We start with a 94-residue minibinder that rests two of its helices, the first and the fourth, against an S24 family peptidase from Shewanella. Every structure and every effect on binding we discuss comes from computation, and none has been measured.

Here is the target: MLNKEDVLNRIEELVGNRTLRKASEDWGIAPATLSTMLKERREPRFENLTKIATAEGITMEQLLLGKDVVARDDFVTIPALNVSASAGNGSYVLHETEANGIKVNKRWLHDEGLCHKDLVIINSHGDSMVPTIPEGASIIVDTKDNSYKREGVYAIRNGDELSVKRLRFDSFNNELHIISDNSVYPLWTVRKEQLGEVSVIGRVVKLLVNL

And here is the starting binder: SSSDDDDSASDEDEKWLIRFIEEFVKSLEGDDSPEAAAAKRFGRDMIRALKEGRNSPPRRRFLERLLRRYGPDATSPAMRLLLRIIVYLISESQ

In silico complex, binder last:
Amino acid sequence: MLNKEDVLNRIEELVGNRTLRKASEDWGIAPATLSTMLKERREPRFENLTKIATAEGITMEQLLLGKDVVARDDFVTIPALNVSASAGNGSYVLHETEANGIKVNKRWLHDEGLCHKDLVIINSHGDSMVPTIPEGASIIVDTKDNSYKREGVYAIRNGDELSVKRLRFDSFNNELHIISDNSVYPLWTVRKEQLGEVSVIGRVVKLLVNL
Amino acid sequence: SSSDDDDSASDEDEKWLIRFIEEFVKSLEGDDSPEAAAAKRFGRDMIRALKEGRNSPPRRRFLERLLRRYGPDATSPAMRLLLRIIVYLISESQ
């Protein structure tokens, strides 16, 4: 219910077993303000509601409308990443679409050490990493982790194609090894001074497989 | 409660909601993004509708028009909050 009394009741529920002083400290609200608000049923103001919602990890919708409102801030969309030709024949651009993306729980990502703003999904990447990554699997890529310094499986761009490879830096020879786990594909080696030919998009962190 | 008390309490709640939306719109003043501009417009239009008087037929039609105007493009958190409020207001006036 969207009315002052029901919002005040939800604020009291959020206090829980805390003293009002402790709750006011947690919320960054003056103790006298919180006490007067709840004891005298004073109008909750937008600024204070924002502080409460933020501190308690709930949405403003949950605070205003109640628990039966689905919290949109709890779910985020990881967009799909694609390559397309730009105007003209000589260039390709990356673009993101939500239509082929996925919704995931924001807290689950945080518990995995991932930030949704850095993630993309790639739905088509070929078979070069079979059997490690089945063909047709979708992959989630962390674009913040785009350094080849740590061995791992990475999404890379080579011209007009997105592909997935194992990257290993050989410090003895100062070379990047670009490895397909599918043995049908040859090893590709790039000297460090020639790495501008390969664009690392990010590290593969999750795999979605249809069985 | 009695009918007189119900009318007084409901008027107070709508004044509170108007003030809430006013403060929400004000909080967006430093944001020049297209999403914030849309949310400010939507919030101001909702305030205008609420001032038409509770449960009036013109207000219900205005709220429904706002939902049609802003609903399809409402992807930002600010726009979604306003949409949840307007859907609630329309459902309560039935």
């Amino acid at each position: 219910m969207l009315n002052k009394e029901d919002v005040l009741n939800r604020i009291e529920e959020l206090v829980g077993n805390r003293t009002l002083r402790k709750a006011s400290e947690d919320w960054g609200i003056a103790p006298a303000t919180l006490s007067t608000m709840l004891k005298e049923r004073r109008e909750p103001r937008f600024e204070n509601l924002t502080k409460i919602a933020t501190a308690e990890g709930i949405t403003m919708e949950q605070l205003l409308l109640g628990k039966d409102v689905v919290a949109r801030d709890d779910f985020v969309t990881i967009p799909a990443l694609n390559v397309s030709a730009s105007a003209g024949n000589g260039s390709y651009v990356l673009h993101e679409t939500e239509a082929n993306g996925i919704k995931v729980n924001k807290r689950w990502l945080h518990d995995e050490g991932l930030c949704h703003k850095d993630l993309v999904i790639i739905n088509s990447h070929g078979d070069s990493m079979v059997p490690t990554i089945p063909e047709g699997a979708s992959i989630i890529v962390d674009t913040k982790d785009n350094s080849y310094k740590r061995e791992g499986v990475y999404a890379i761009r080579n011209g007009d194609e997105l592909s997935v490879k194992r990257l290993r830096f050989d410090s003895f020879n100062n070379e990047l090894h670009i490895i397909s786990d599918n043995s049908v594909y040859p090893l590709w080696t790039v000297r460090k001074e020639q790495l501008g030919e390969v664009s690392v998009i990010g590290r593969v962190v999750k795999l979605l497989v249809n069985l | 409660s009695s009918s007189d008390d119900d009318d007084s309490a409901s008027d107070e709640d709508e004044k509170w909601l108007i003030r809430f939306i006013e403060e929400f719109v004000k909080s967006l003043e430093g944001d020049d993004s297209p999403e914030a501009a849309a949310a400010k417009r939507f919030g101001r239009d909702m305030i205008r509708a609420l001032k038409e008087g509770r449960n009036s037929p013109p207000r219900r039609r205005f709220l429904e028009r706002l939902l049609r105007r802003y609903g399809p493009d409402a992807t930002s958190p600010a726009m979604r909050l306003l949409l949840r409020i307007i859907v609630y207001l329309i459902s309560e006036s039935q």

On binder helix 1, Trp16 lies among the target's Leu2, Asn3, Lys4, Val7, Glu43, Pro44 and Leu64, hydrogen bonding to the Pro44 backbone. The binder's Phe20, Glu23, Phe24 and Ser27 gather around target Phe46, while its Glu12, Arg19 and Glu23 form salt bridges with target Lys4, Glu43 and Arg45, respectively. Helix 4 runs from the target's Met60 and Glu61 toward its Met1, Leu2 and Leu65. We compare each mutant with its parent, the best design up to that point.

In the R19T, E23I, Y88L mutant, predicted recognition of the target is far poorer than in the parent. These substitutions remove the charges that pair with target Glu43 and Arg45, along with the tyrosine that hydrogen bonds to the backbone of target Leu2. The mutant cannot be placed reliably, so we have no new contacts to tell us which loss matters.

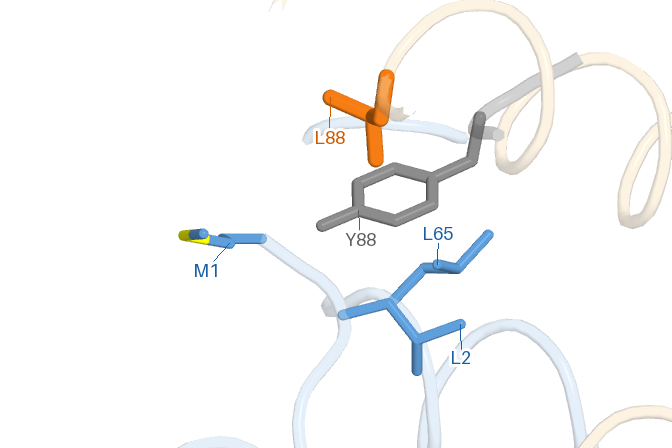
Y88L beside target Met1, Leu2 and Leu65, with the old side chain in gray, the new one in orange and the target's residues in blue. Here and below, any dashes link polar atoms that lie close in one sampled model; only those that persist from model to model count as bonds in the text.

Against the target, the S27W, L81R mutant is predicted to perform far worse than the parent. Binder Ser27 sits against target Phe46, and binder Leu81 against target Met60 and Glu61. Tryptophan may be too bulky for the first spot, or arginine too polar for the second, but without a dependable model of the complex both remain guesses.

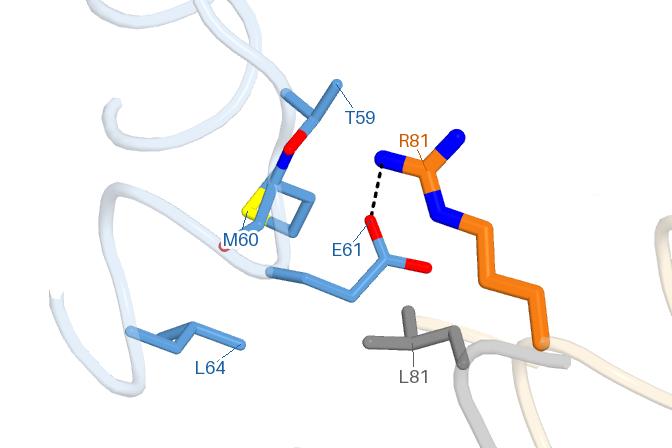
L81R with target Thr59, Met60, Glu61 and Leu64.

Now, when it comes to E12Y with Y88F, predicted binding gets worse. The binder's Tyr12 touches target Leu2, giving up the salt bridge to Lys4. Its Phe88 still covers target Met1, Leu2 and Leu65, but has no hydroxyl to offer the Leu2 backbone. Binder Asp13 also loses its hydrogen bond to the target's Lys4 backbone, so the combined loss of polar contacts may be the cost.

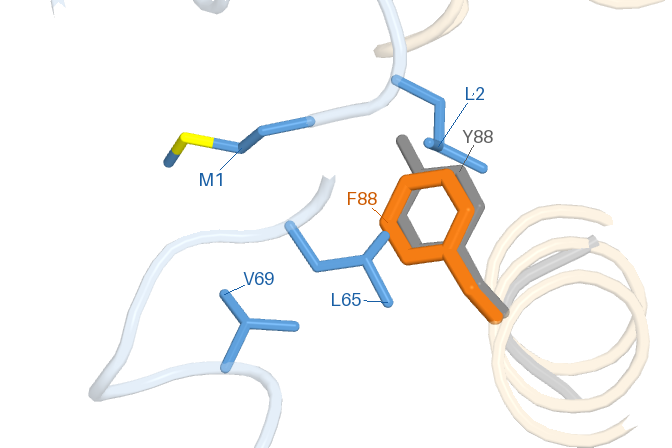
Y88F near target Met1, Leu2 and Leu65, with the parent laid onto the new pose.

With F24Q and I85V in place, the target is expected to be engaged far less well than by the parent. Binder Phe24 leans on target Phe46, and binder Ile85 on target Leu2. Making one polar and the other shorter plausibly weakens hydrophobic contact on both helices, though no trustworthy pose emerges to confirm it.

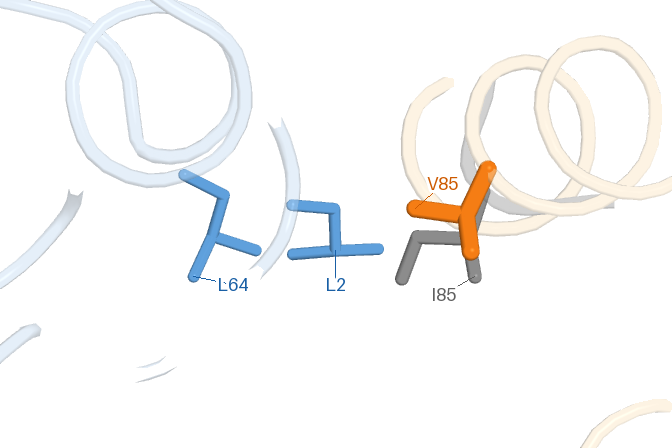
I85V near target Leu2 and Leu64, with the mutant laid onto the parent's pose.

In the Y88E, E92M mutant, computed recognition of the target improves over the parent. Binder Glu88 keeps only the tyrosine's contact with target Leu65. But one turn along, where Glu92 merely grazed target Met1, the new Met92 settles against both Met1 and Leu2, and binder Ile85 gains target Leu64. The flexible, nonpolar methionine seems to take over part of the tyrosine's job, although we cannot separate the two substitutions. We carry both forward.

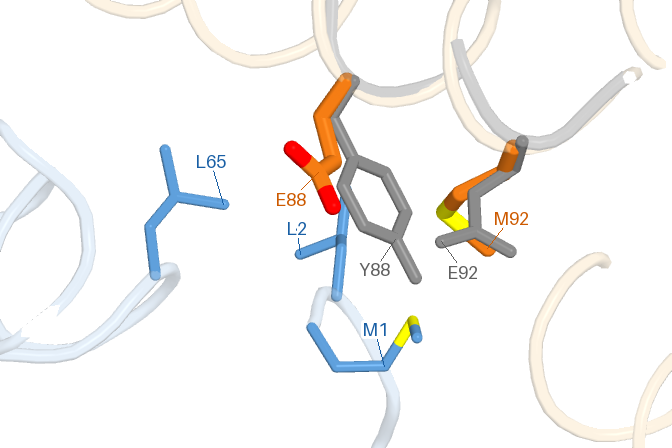
Y88E and E92M with target Met1, Leu2 and Leu65, the parent superposed on the new pose.

Against the target, the D13N, L67Y, L81Y mutant performs far worse than the parent in the prediction. In the parent, Asp13 touches target Asn3 and bonds to the Lys4 backbone, Leu67 on helix 3 meets target Trp108, and Leu81 meets target Met60 and Glu61. The larger tyrosines may not fit, but the mutant finds no convincing placement, and the cause stays open.

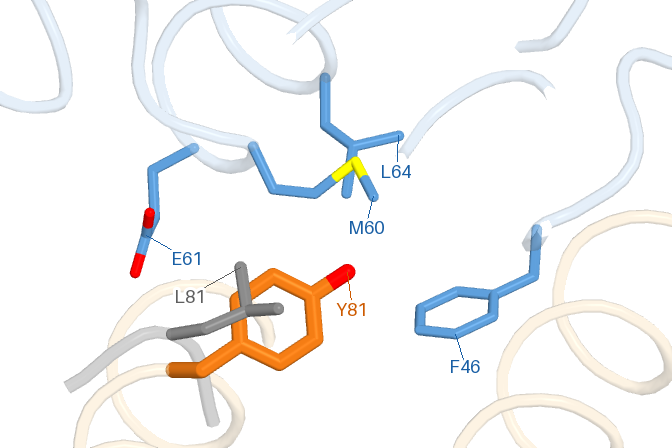
L81Y among target Phe46, Met60, Glu61 and Leu64.

When it comes to E12D, F20I and E23A, modelled binding gets better. The binder's Asp12 hardly reaches target Lys4, its Ile20 keeps target Phe46 but leaves Leu49, Met60 and Leu64, and its Ala23 touches Phe46 without the old salt bridge or backbone hydrogen bond. The binder also shifts, shedding contacts at its Ser27, Ile85 and Met92. These losses do not explain the gain. Perhaps smaller side chains let helix 1 sit more comfortably, and alanine does favor a helix. This mutant becomes the parent.

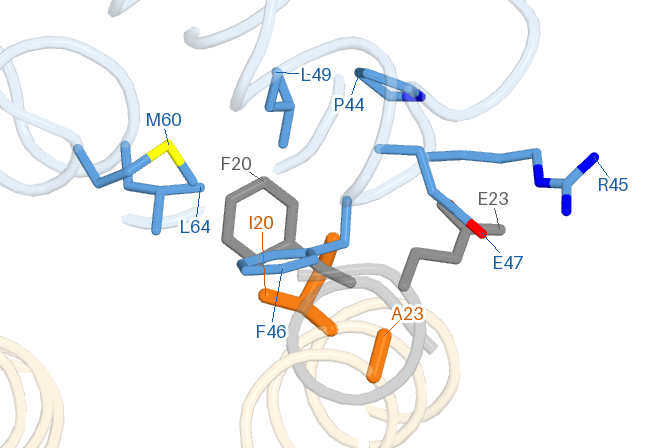
F20I and E23A with target residues including Arg45, Phe46, Leu49, Met60 and Leu64.

With R19D, R65E and R84H in place, the target is predicted to be engaged about as well as by the parent. Binder Asp19 puts a negative charge beside target Glu43, where there was a salt bridge. Binder His84 touches target Glu61 and Val69 without the arginine's hydrogen bond to the Val69 backbone, and binder position 65 has no lasting contact either way. New interactions may compensate: a backbone hydrogen bond from binder Leu81 to target Glu61, and a salt bridge from binder Glu88 to target Lys67. We keep the parent.

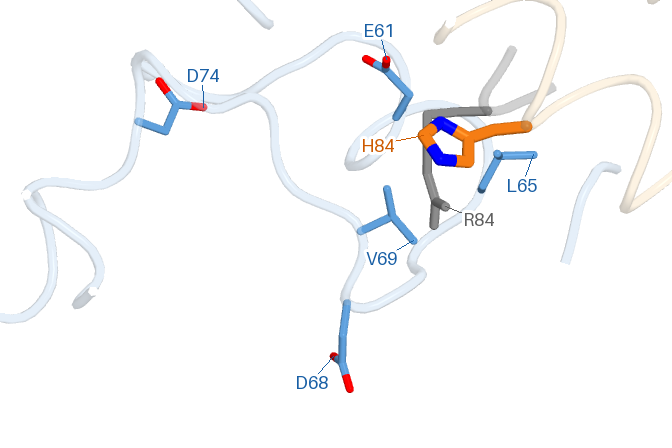
R84H near target Glu61, Leu65 and Val69.

In the D12T, I20V, E88Q mutant, predicted recognition is far poorer than in the parent. Binder position 12 still only brushes target Lys4, and Gln88 keeps the glutamate's current contacts with target Leu2 and Leu65. The visible difference is at binder position 20, where valine, one carbon smaller, scarcely reaches target Phe46. That suggests a minimum size here, though the loss of two negative charges could also contribute.

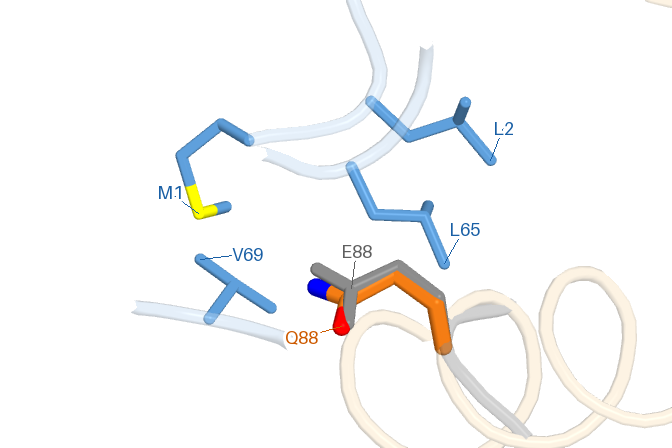
E88Q near target Met1, Leu2 and Leu65, with the parent laid onto the new pose.

Against the target, the R84Y, E88G mutant is computed to perform on par with the parent. Binder Tyr84 spreads over target Glu61, Val70, Asp73 and Phe75, bonding to the backbone of Asp73 instead of Val69. Binder Gly88 all but lets go of target Leu2 and Leu65, while a shift in pose brings binder Ile85 onto target Leu64 and Met92 onto Leu2. Gains and losses may cancel, and the parent stays.

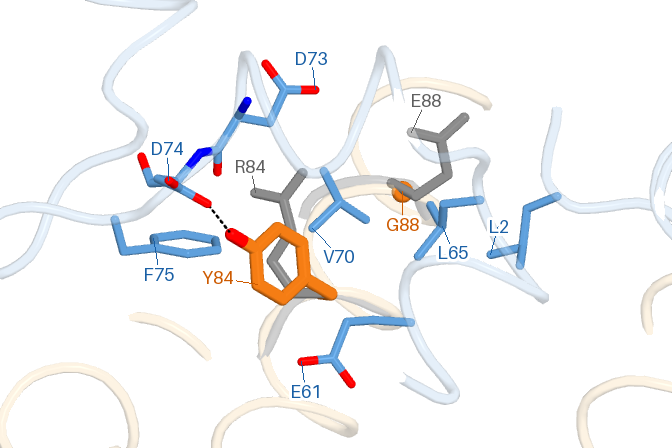
R84Y and E88G with target Leu2, Glu61, Leu65, Val70, Asp73 and Phe75, the parent superposed on the new pose.

Now for A74R, R80I and R84L, where predicted binding gets much worse. Binder position 74, in a loop, has no stable contact before or after. The binder's Ile80 loses a faint touch on target Glu61, and its Leu84 keeps Glu61 but drops the bond to the target's Val69 backbone as the pose moves. Removing both arginines beside an acidic part of the target may be what hurts.

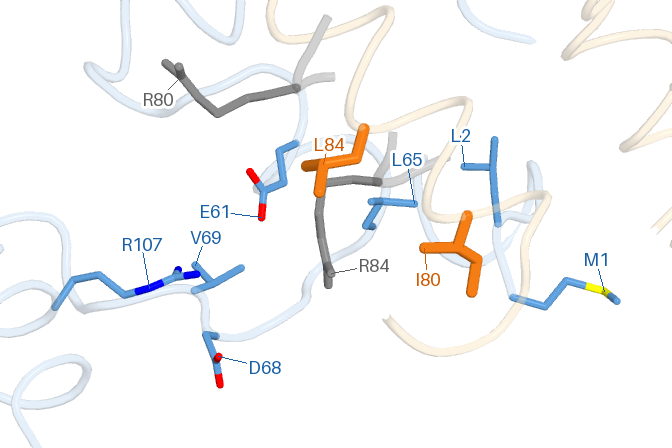
R84L and R80I with target residues including Glu61, Leu65, Asp68 and Val69.

With W16Y and E88D in place, modelled engagement of the target is far worse than with the parent. Tyrosine probably cannot reproduce both the broad fit of binder Trp16 and its hydrogen bond to the target's Pro44 backbone. But Asp88 also shortens a binder side chain that lies on target Leu2 and Leu65, and with no reliable pose we cannot divide the blame.

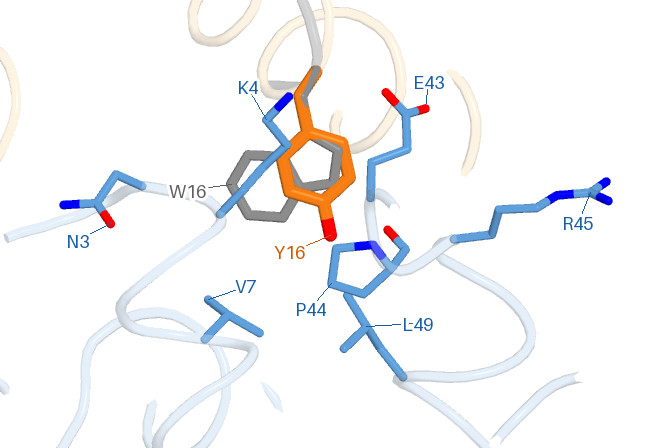
W16Y among target Asn3, Lys4, Val7, Glu43 and Pro44, with the mutant laid onto the parent's pose.

In the D13N, F24V mutant, recognition is predicted to be poorer than in the parent. Binder Asn13 keeps the aspartate's contacts with target Asn3 and Lys4 and adds a hydrogen bond to the Leu2 backbone, while binder Val24 still meets target Phe46. The contacts alone don't account for the decline. It may reflect the missing charge near the start of a target helix, or the missing aromatic ring beside Phe46.

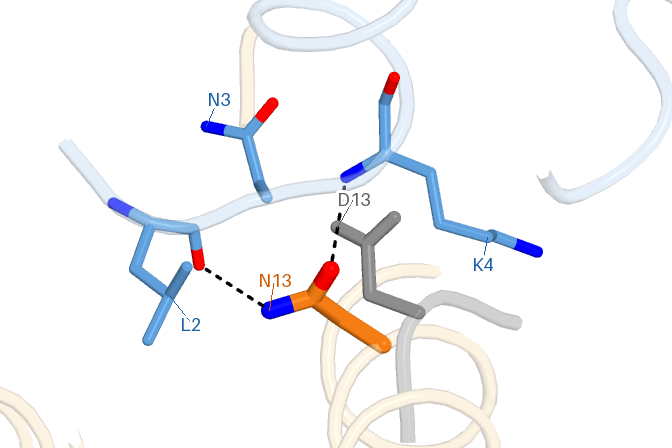
D13N beside target Leu2, Asn3 and Lys4.

Against the target, the D12S, I20L, R84E mutant is expected to perform about level with the parent. Binder Ser12 hydrogen bonds to target Lys4, and binder Leu20 reaches target Leu49 as well as Phe46. Binder Glu84 loses the bond to target Val69 but stays against Glu61 despite their like charges. So position 84 apparently need not be positive, at least with these companions. We again keep the parent.

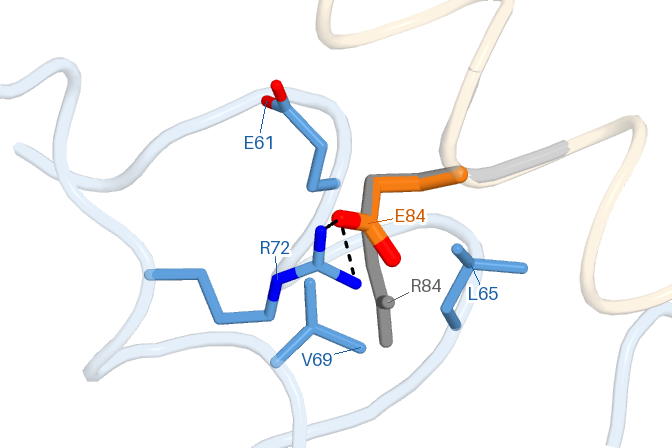
R84E near target Glu61, Leu65, Val69 and Arg72, with the parent laid onto the new pose.

When it comes to A9M, A78H and R84H, computed binding gets better. Met9, in a binder loop, reaches target Leu2, where alanine made no steady contact. Binder position 78 remains without a regular partner, His84 keeps target Glu61 while losing the Val69 bond, and the pose shifts. Since R84H already appeared in a mutant that brought no gain, the new hydrophobic contact is a tempting explanation, but nothing isolates it. All three substitutions go forward.

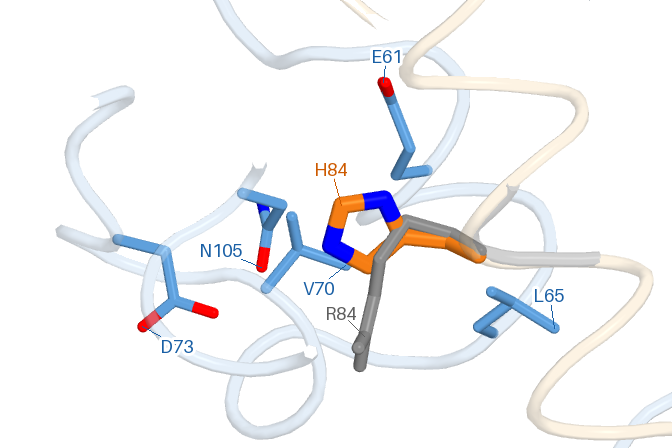
R84H near target Glu61, Leu65, Val70 and Asp73, the parent superposed on the new pose.

With D5V, T75P and I85L in place, the target is engaged about as well as by the parent, according to the prediction. Binder loop positions 5 and 75 make no consistent contact in either design. Binder Leu85 rests on target Leu2, which isoleucine only skimmed, and binder Met92 regains target Met1. These adjustments seem too modest to matter, and the parent stands.

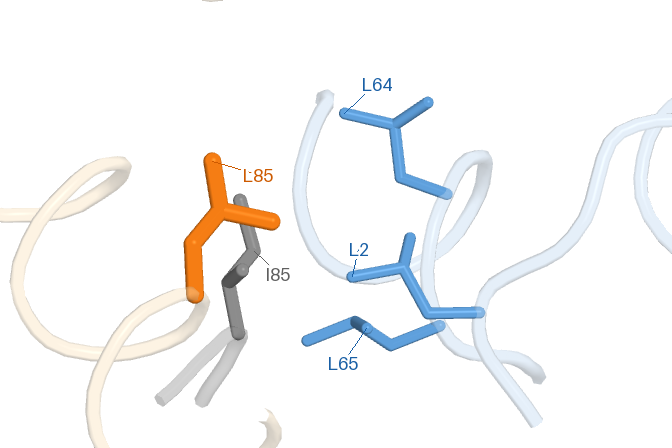
I85L with target Leu2, Leu64 and Leu65.

The best design overall, then, combines A9M, E12D, F20I, E23A, A78H, R84H, Y88E and E92M. It is predicted to bind far better than the starting design, and its interface is modelled with confidence.

Here is its sequence: SSSDDDDSMSDDDEKWLIRIIEAFVKSLEGDDSPEAAAAKRFGRDMIRALKEGRNSPPRRRFLERLLRRYGPDATSPHMRLLLHIIVELISMSQ

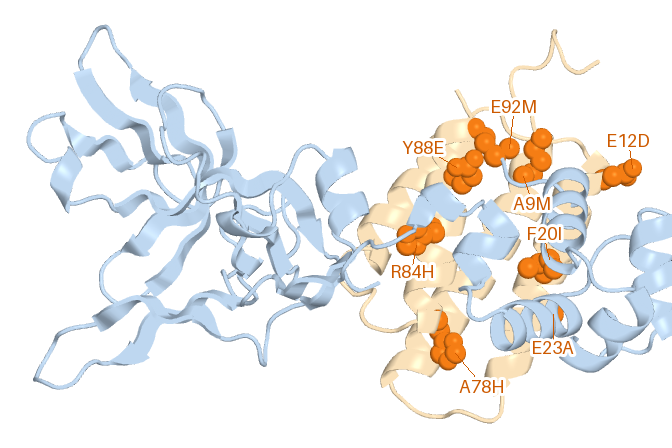
The whole final complex, with the target in pale blue, the binder in pale orange and the side chains that differ from the start as orange spheres.

So what does this target want from a binder? Remembering that the substitutions always come in groups, we can say the predictions favor nonpolar cover for the target's Phe46 and Leu2. Around Phe46, that means isoleucine or leucine at binder position 20, a small alanine at 23 and phenylalanine at 24. At Leu2, it means the binder's Leu17 and Met9. Between these patches they favor keeping binder Trp16, bonded to the target's Pro44 backbone, flanked by Asp13 at the target's Lys4 backbone and Arg19 opposite its Glu43.

On helix 4, they favor leucine at 81 against target Met60 and Glu61, with arginine at 80 pairing with that glutamate. Binder position 84 accepts varied side chains, and glutamate at 88, against target Leu65, does well alongside methionine at 92. The changes to avoid are those seen only in mutants predicted to bind worse: replacing the binder's Trp16, Asp13 or Phe24, shrinking position 20 or 85 to valine, putting arginine or tyrosine at 81, and making both 80 and 84 nonpolar.